# Minibinder variants against a Terriglobales ribonuclease P protein

Target, the ribonuclease P protein component from Terriglobales: MPTPTPNALLRLRKHADYQRVYTSSRKQFSKQMSFFFSIRPEGRRSDTPGPRVGLTVGKVLGKAVDRNRIKRRLRECVRHHAQTLTHPVDVILHPRRTVLELESGHLEREIAQIFRTIQTTLNKAALQ

Starting minibinder, 86 residues: SNYAYMMRRMIRNMREVAKINPKFKKKFDRFLRARAEWRRRNGGDEEEDLDDEDGEEALERDPLHNFMLAVDEEDQKALDEAARRQ

In silico complex, binder last:
Amino acid sequence: MPTPTPNALLRLRKHADYQRVYTSSRKQFSKQMSFFFSIRPEGRRSDTPGPRVGLTVGKVLGKAVDRNRIKRRLRECVRHHAQTLTHPVDVILHPRRTVLELESGHLEREIAQIFRTIQTTLNKAALQ
Amino acid sequence: SNYAYMMRRMIRNMREVAKINPKFKKKFDRFLRARAEWRRRNGGDEEEDLDDEDGEEALERDPLHNFMLAVDEEDQKALDEAARRQ
């Protein structure tokens, strides 16, 4: 059985990694957020061979308390669905204001769908 | 490097969009000024990694991050306005 990945290992943290994802991908849309993703280049492996997810929560979504709550809810959903992504992919999520009111079950399904879309895209690229 | 090529290509494409979209042009011009200042402070071309390991707070100073966020916020406003007209 796979060992659960610690929450800290699922985060995209470095400025350079955000910059790389933004410059090597195109924005895609789902109902409740925009997202970007890019495969990590070959080279020295990180301690986290699987997906890493960064969250960009703009100040228009509210005060620090509201933004931290959104981040916490998203990180929980990401942790629950990380196993869908079996490639060393970096993902950036831009949640929209609608996430503030979104019921947790709907947020879970949205993240699951985003991750399945990413996984399908990466699987097709690997076959080429 | 590959990132430098991708950055130049992205800026070229953004410049074309800025020619026909005034709101985008405003954000793009702000991005260009911020990027020029950032490069001046950091020794020129986008070299290696400035690699700020501080996480989200360091991102607030990143011109590309700020630009991508500002553009996405404008796109979200447009989507909301279109939905209300429907």
């Amino acid at each position: 059985m796979p060992t659960p990945t610690p929450n800290a290992l699922l985060r995209l943290r470095k400025h350079a990694d955000y910059q790389r994802v933004y410059t090597s991908s195109r924005k895609q849309f789902s109902k409740q957020m925009s997202f970007f993703f890019s495969i990590r280049p070959e080279g020295r492996r990180s301690d986290t061979p699987g997906p890493r997810v960064g969250l960009t929560v703009g100040k228009v979504l509210g005060k620090a308390v509201d933004r931290n709550r959104i981040k916490r809810r998203l990180r929980e959903c990401v942790r629950h669905h990380a196993q869908t992504l079996t490639h060393p992919v970096d993902v950036i999520l831009h949640p929209r204001r609608t996430v503030l009111e979104l019921e947790s079950g709907h947020l879970e399904r949205e993240i699951a769908q985003i991750f399945r879309t990413i996984q399908t895209t990466l699987n097709k690229a690997a076959l080429q | 490097s590959n990132y430098a090529y991708m950055m130049r290509r992205m800026i070229r494409n953004m410049r074309e969009v800025a020619k026909i979209n005034p709101k985008f042009k405003k954000k793009f011009d702000r991005f260009l000024r911020a990027r020029a200042e950032w490069r001046r402070r950091n020794g020129g071309d986008e070299e290696e990694d400035l690699d700020d390991e501080d996480g989200e707070e360091a991102l607030e100073r990143d011109p590309l991050h700020n630009f991508m966020l500002a553009v996405d916020e404008e796109d979200q406003k447009a989507l909301d306005e279109a939905a209300r007209r429907q």

The site centres on a target helix carrying His15, Tyr18, Gln19, Tyr22 and Thr23. Strand residues Phe36, Thr56 and His94 extend the surface, while Lys27, Lys71 and Arg75 add positive charge. The starting binder meets the central helix with its helices 1, 3 and 4, and offers acidic side chains to the basic residues.

All structures and binding effects described here come from computational prediction, and none has been measured.

## Round 1: Y3F

Binder Tyr3, in helix 1, only grazes target Arg20 and Thr23, and Y3F removes its hydroxyl. The edit is predicted to improve binding over the start, so this variant becomes the current lead.

Phe3 rests against target Gln19, and binder His65 gains a hydrogen bond to target Thr56. In this background, the less polar ring may settle more easily against the target helix.

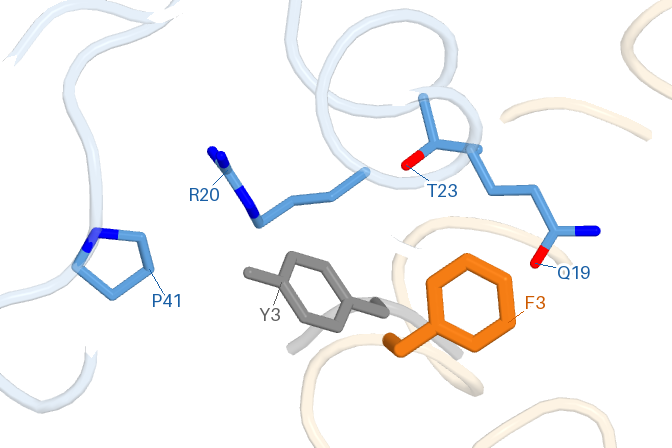
Y3F near target Gln19, Arg20 and Thr23, with the old side chain in gray, the new one in orange and target residues in blue. Each close-up shows one of several predicted models, with close polar atoms joined by dashes; the discussion ignores those that don't recur across predictions.

## Round 2: L50H, V71D, E73L

In the binder's loops, Leu50 lies against target His15 and Val71 brushes target Lys27, while Glu73 in helix 5 contacts target Val60. Replacing all three leaves predicted binding about the same, and the current lead stays.

Asp71 forms a salt bridge with Lys27 and Leu73 keeps the Val60 contact, but His50 has no lasting partner. Binder Glu60 pairs with target Lys59, while helix 4 loses packing against target Phe36 and Gly58. The added charge pairs may offset the lost packing.

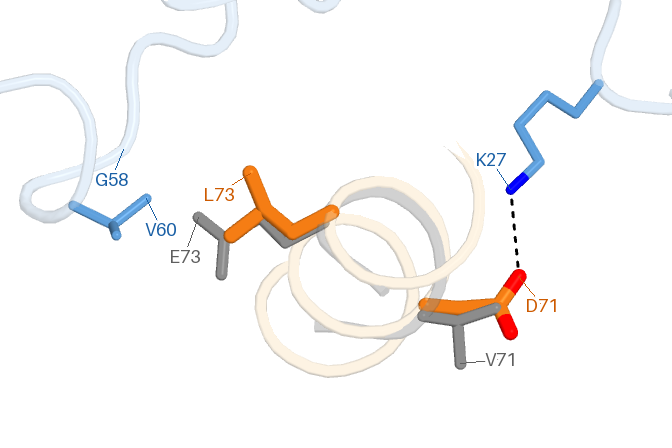
E73L and V71D with target Lys27, Gly58 and Val60.

## Round 3: M6R

Binder Met6, in helix 1, sits against target Thr23 and Ser24. M6R makes no appreciable difference to predicted binding and is not kept.

Arg6 contacts only Thr23. Its long aliphatic stem probably stands in for methionine well enough.

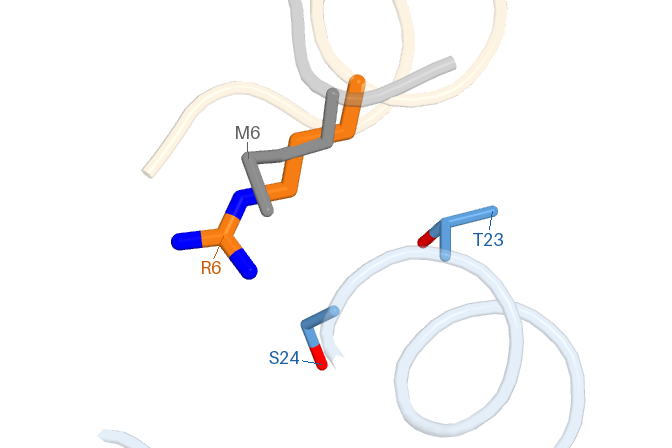
M6R beside target Thr23 and Ser24.

## Round 4: G55W, E56Y, Q76D

In binder helix 3, Gly55 skims target Arg13 and Glu56 forms a salt bridge with target Lys71. Gln76, in helix 5, leans on target Arg96. Together the edits are predicted to impair binding severely, and they are dropped.

The variant cannot be placed reliably on the target, so its contacts are unknown. Crowding by tryptophan, loss of the salt bridge and a shorter side chain at 76 are all possible causes.

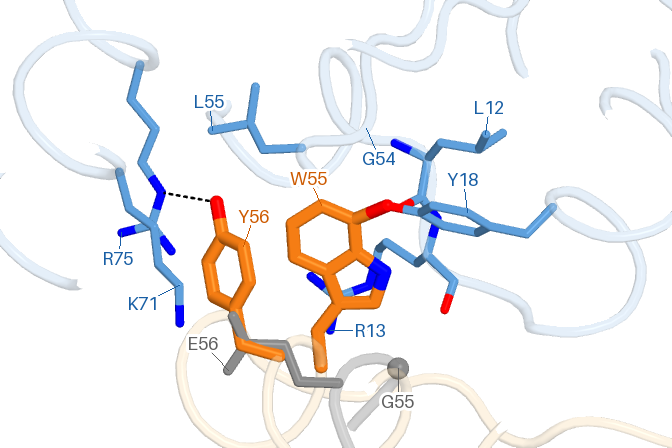
E56Y and G55W among target Arg13, Tyr18, Lys71 and Arg75.

## Round 5: L59K, V71D, D72I

Binder Leu59, in helix 3, packs against target His15 and Tyr18, and loop residue Val71 lightly touches target Lys27. Its neighbour Asp72 forms a salt bridge with Lys27 and hydrogen bonds to target Ser34 and His94. A large loss of binding is predicted for this set, so the current lead stands.

No dependable bound arrangement emerges. Since V71D is tolerated in round 2, suspicion falls on the charge placed at a hydrophobic contact by L59K and the polar network removed by D72I.

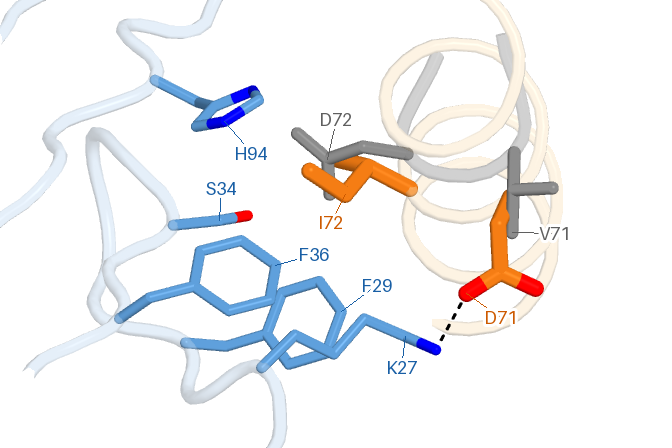
D72I and V71D with target Lys27, Ser34, Phe36 and His94.

## Round 6: D75E

Binder Asp75, in helix 5, pairs with target Lys27 and rests on target Phe29. Lengthening it by one methylene is predicted to impair binding, and aspartate stays.

Glu75 keeps the salt bridge but loses Phe29. With the charge unchanged, the fit of the shorter side chain seems to be what matters.

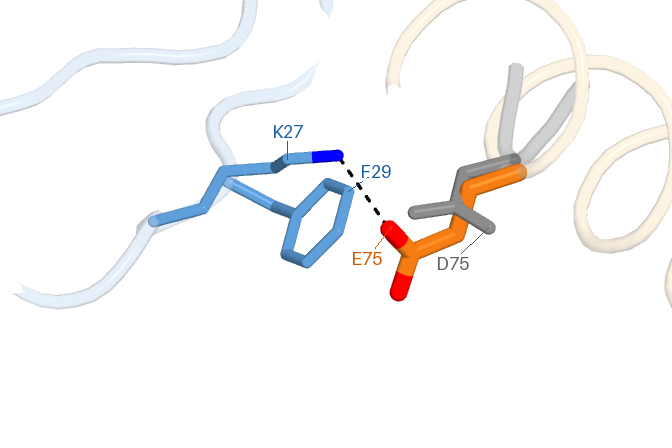
D75E next to target Lys27 and Phe29.

## Round 7: L64N, M68A

Both edits lie in binder helix 4, where Leu64 contacts target Gln19 and Met68 contacts target Tyr22 and Phe36. The pair is predicted to improve binding greatly, and the variant takes over as the current lead.

The binder shifts on the target. Asn64 meets Tyr22, while Ala68 retains the aromatic contacts and adds a backbone hydrogen bond to target Lys27. Binder Phe3 and Met7 replace Met6 against target Thr23, and binder Glu60 pairs with target Lys59, though His65 and Leu69 let go of target Thr56. Trimming helix 4 may let it seat more favorably, but this round does not separate the two edits.

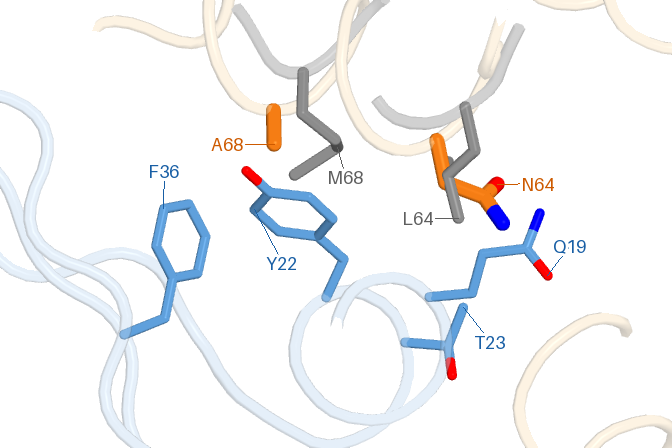
M68A and L64N with target Gln19, Tyr22, Thr23 and Phe36.

## Round 8: G55Q

Binder Gly55, in helix 3, makes only glancing contact with target Arg13. On its own, G55Q is predicted to impair binding sharply, and glycine is retained.

The variant has no reliable placement, and the faint original contact does not explain so large an effect. The position may lack room for a side chain or need glycine's backbone freedom. Either would also fit round 4, which includes tryptophan here.

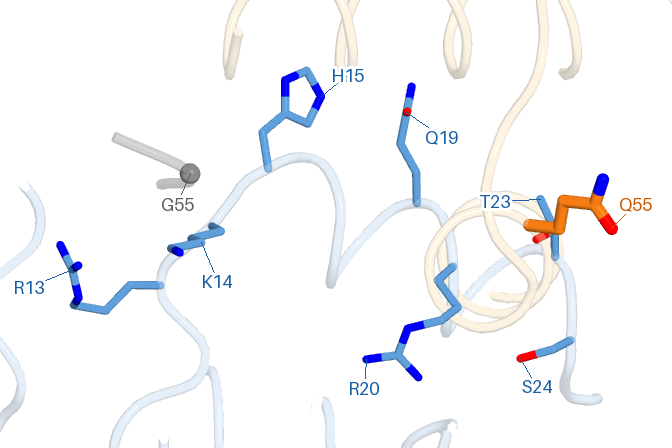
G55Q laid onto the earlier design's pose, with target Arg13, Lys14 and His15 among the residues drawn.

## Round 9: F3Y, M6R, N64L

In binder helix 1, Phe3 lies along target Gln19, Arg20 and Thr23, and Met6 touches target Ser24. Asn64, in helix 4, contacts target Tyr22. The combination is predicted to improve binding, and all three edits pass into the current lead.

Tyr3 keeps only Gln19. Arg6 packs against and hydrogen bonds to Thr23 and Ser24, and Leu64 spans Gln19, Tyr22 and Thr23. Binder Met7 loses Thr23, and Glu60 loses its salt bridge. Broader packing at 64 and new hydrogen bonds at 6 plausibly outweigh these losses, although M6R alone is neutral in round 3.

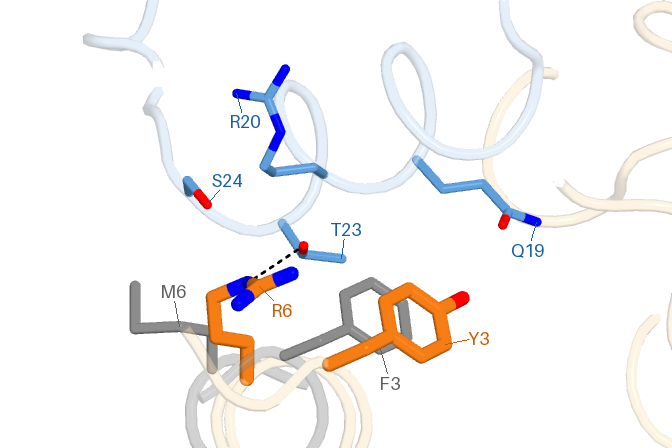
M6R and F3Y with target Gln19, Arg20, Thr23 and Ser24.

## Round 10: A68L

Binder Ala68 sits against target Tyr22 and Phe36 and makes a backbone hydrogen bond to target Lys27. Predicted binding is essentially unchanged by A68L, so alanine remains.

Leu68 preserves these contacts. Binder Asp51 and Glu56 gain salt bridges to target Lys14 and Arg75, respectively, while Leu64 loses target Gln19 and Thr23. Leucine's tolerance suggests that small size at 68 is not the whole explanation for round 7.

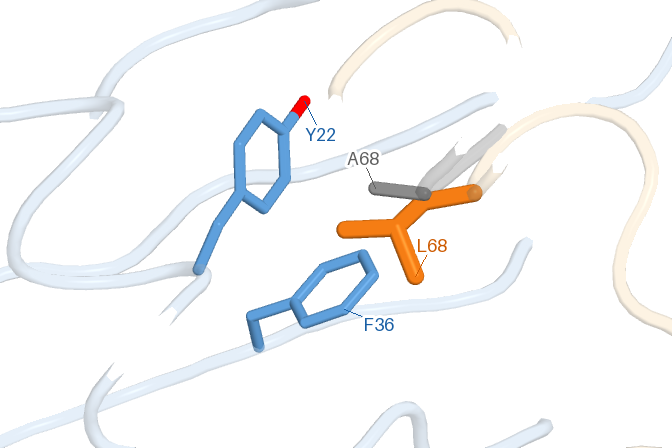
A68L against target Tyr22 and Phe36.

## Round 11: R6N

Binder Arg6 engages target Thr23 and Ser24 through packing and hydrogen bonds. With asparagine in its place, predicted binding holds level, and the current lead is unchanged.

Asn6 simply rests on Thr23, joined by binder Tyr3 and Met7. Either these neighbours compensate or arginine's hydrogen bonds contribute little.

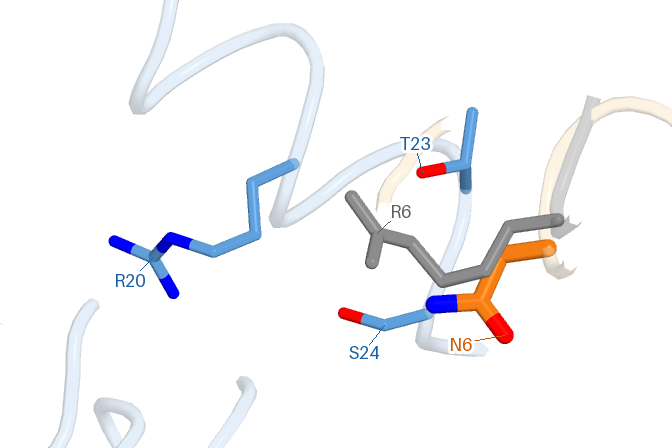
R6N near target Arg20, Thr23 and Ser24.

## Round 12: M10G, L64Y, L69I

Binder Met10, in helix 1, touches target Thr23. In helix 4, Leu64 covers target Gln19, Tyr22 and Thr23, and Leu69 contacts target His94 and makes a backbone hydrogen bond to Lys27. These edits are predicted to impair binding heavily, and none is carried forward.

The binder moves, leaving Gly10 and Ile69 without stable contacts and Tyr64 on Thr23 alone. Arg6 also loses its hydrogen bonds. Glycine may weaken helix 1, while a bulky ring and a beta-branched side chain may unseat helix 4.

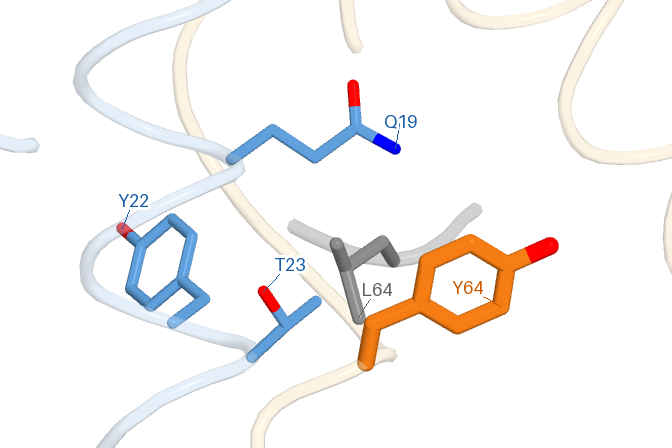
L64Y with target Gln19, Tyr22 and Thr23.

## Round 13: M10Y, E56L, E73I

Binder Met10 contacts target Thr23, Glu56 pairs with target Lys71, and Glu73 now lies on target Phe29. The predicted effect on binding is negligible, and the edits are set aside.

Tyr10 and Ile73 keep the same partners, but Leu56 has none. Binder Asp54 gains a salt bridge with target Arg75, which may make up for the one lost. Binder Arg6 gives up its hydrogen bonds and reaches target Arg20.

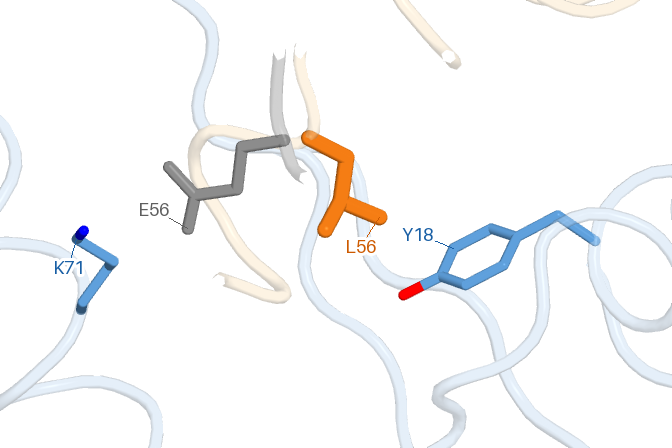
E56L beside target Tyr18 and Lys71.

## Round 14: E48Y, D49E, V71W

All three positions are in binder loops. Glu48 shares a main-chain hydrogen bond with target His15, Asp49 forms a salt bridge with target Arg13, and Val71 holds target Lys27 by packing and a backbone hydrogen bond. The set is predicted to impair binding and is not adopted.

Tyr48 packs against His15 without the hydrogen bond, and Glu49 merely grazes target Lys14. Trp71 keeps Lys27 and adds target Phe36, while binder Arg6 and Leu64 lose packing against target Thr23. Loosening the acidic loop probably costs more than tryptophan adds.

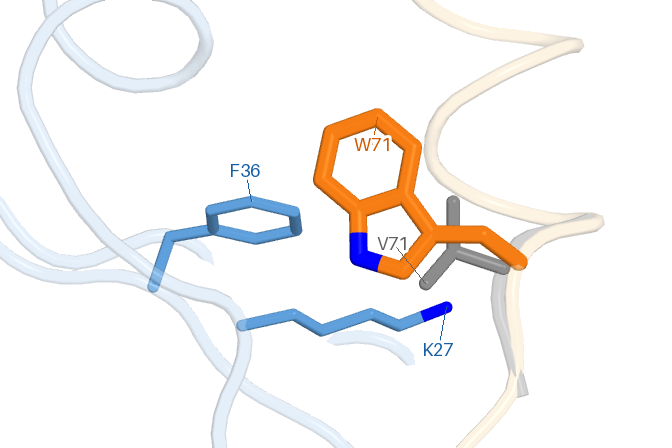
V71W with target Lys27 and Phe36.

## Round 15: M10Y, E46V

Binder Met10 rests on target Thr23, and loop residue Glu46 shares a main-chain hydrogen bond with target Ala16. Binding is predicted to stay much as it is, so the current lead holds.

Tyr10 retains Thr23, and Val46 makes no persistent contact, suggesting that the Ala16 bond is dispensable. Binder Arg6 trades its hydrogen bonds for contact with target Arg20, as in round 13, possibly in response to the nearby tyrosine.

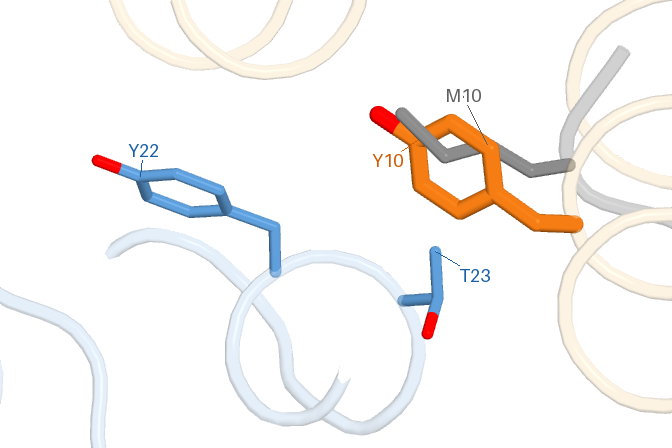
M10Y near target Tyr22 and Thr23.

## Round 16: L50M, D80P

Binder loop residue Leu50 nestles among target Arg13, Lys14, His15 and Tyr18, with a main-chain hydrogen bond to Arg13. Asp80, in helix 5, forms a salt bridge with target Arg26. The two edits are predicted to impair binding by a wide margin and are discarded.

Met50 retains only His15, and Pro80 scarcely reaches Arg26. Binder Gln76 exchanges its hydrogen bond to target Lys27 for one to Arg26. Methionine may fill leucine's niche poorly, while proline removes a charge and may distort the helix. Either could dominate.

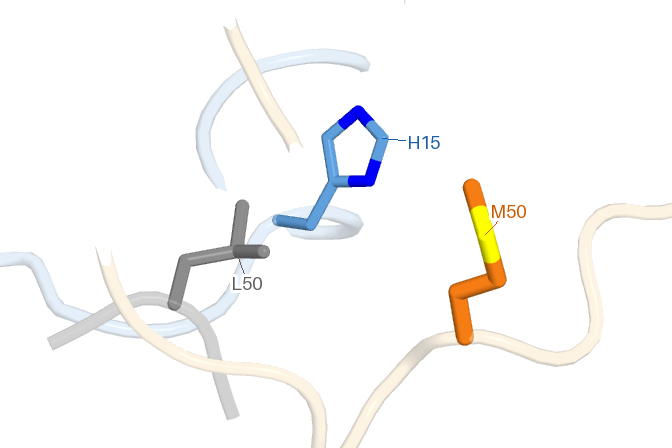
L50M at target His15, with the old binder laid onto the new pose.

## Round 17: D72F

In the current lead, binder loop residue Asp72 only brushes target Phe29. D72F is predicted to impair binding drastically, and aspartate is kept.

No trustworthy pose results, and the old contact is too slight to explain why. Aspartate may shape the turn between helices 4 and 5, or a large hydrophobic residue may not fit there. Both readings agree with round 5, which includes D72I.

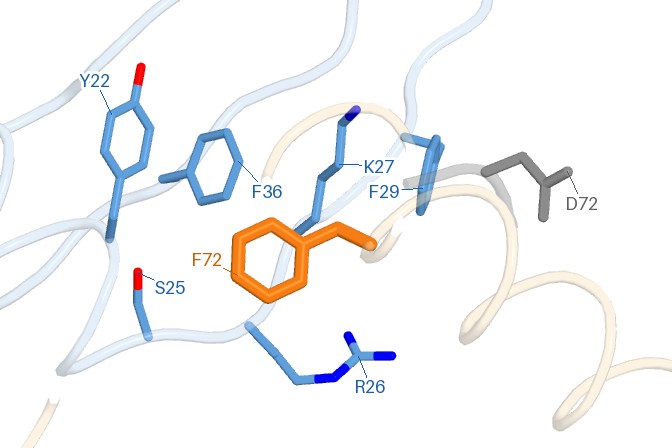
D72F laid onto the earlier design's pose, with target Arg26, Lys27, Phe29 and Phe36.

## The final design

The best design overall is the round 9 variant: SNYAYRMRRMIRNMREVAKINPKFKKKFDRFLRARAEWRRRNGGDEEEDLDDEDGEEALERDPLHNFALAVDEEDQKALDEAARRQ

It differs from the start by M6R and M68A, since positions 3 and 64 return to their original residues. It is predicted to bind far better than the start, with a confidently modelled interface. The neutral single edits at position 6 point toward M68A as the larger contributor, though it is never tested alone.

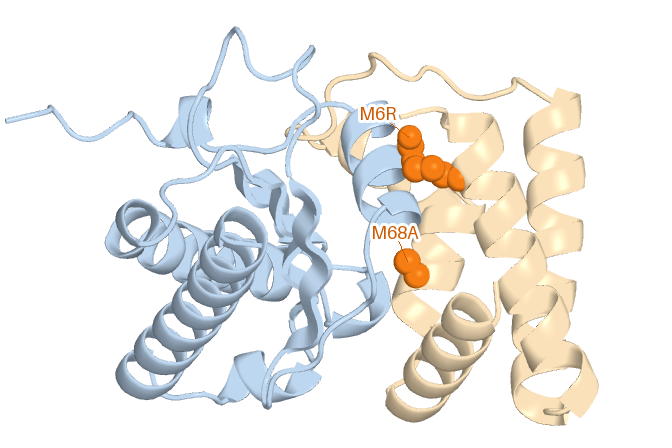
The final complex, with the target in pale blue, the binder in pale orange and the side chains changed by M6R and M68A as orange spheres.

## What this target wants from a binder

The predictions favor compact hydrophobic packing at the centre: binder Leu59 on target Tyr18, Leu64 across target Gln19, Tyr22 and Thr23, and alanine or leucine at 68 against target Tyr22 and Phe36. This arrangement lets binder residues 68, 69 and 71 make backbone hydrogen bonds to target Lys27.

On the flanks, they favor acidic residues facing the target's basic loops. Binder Asp49 and Asp51 pair with target Arg13 on either side of a well-packed Leu50, and Asp80 pairs with target Arg26, though the support here comes from contacts and combined edits. Binder positions 6, 10 and 73 accept varied side chains, and aspartate is preferred to glutamate at 75 in the earlier pose.

The predictions argue most directly against adding a sizeable side chain at binder Gly55 or a bulky hydrophobic one at Asp72, even though both hardly touch the target in the final pose. They also disfavor combinations that disturb the loop at 48 to 50, put a charge at 59 or a large ring at 64, or bring glycine or proline into the contacting helices.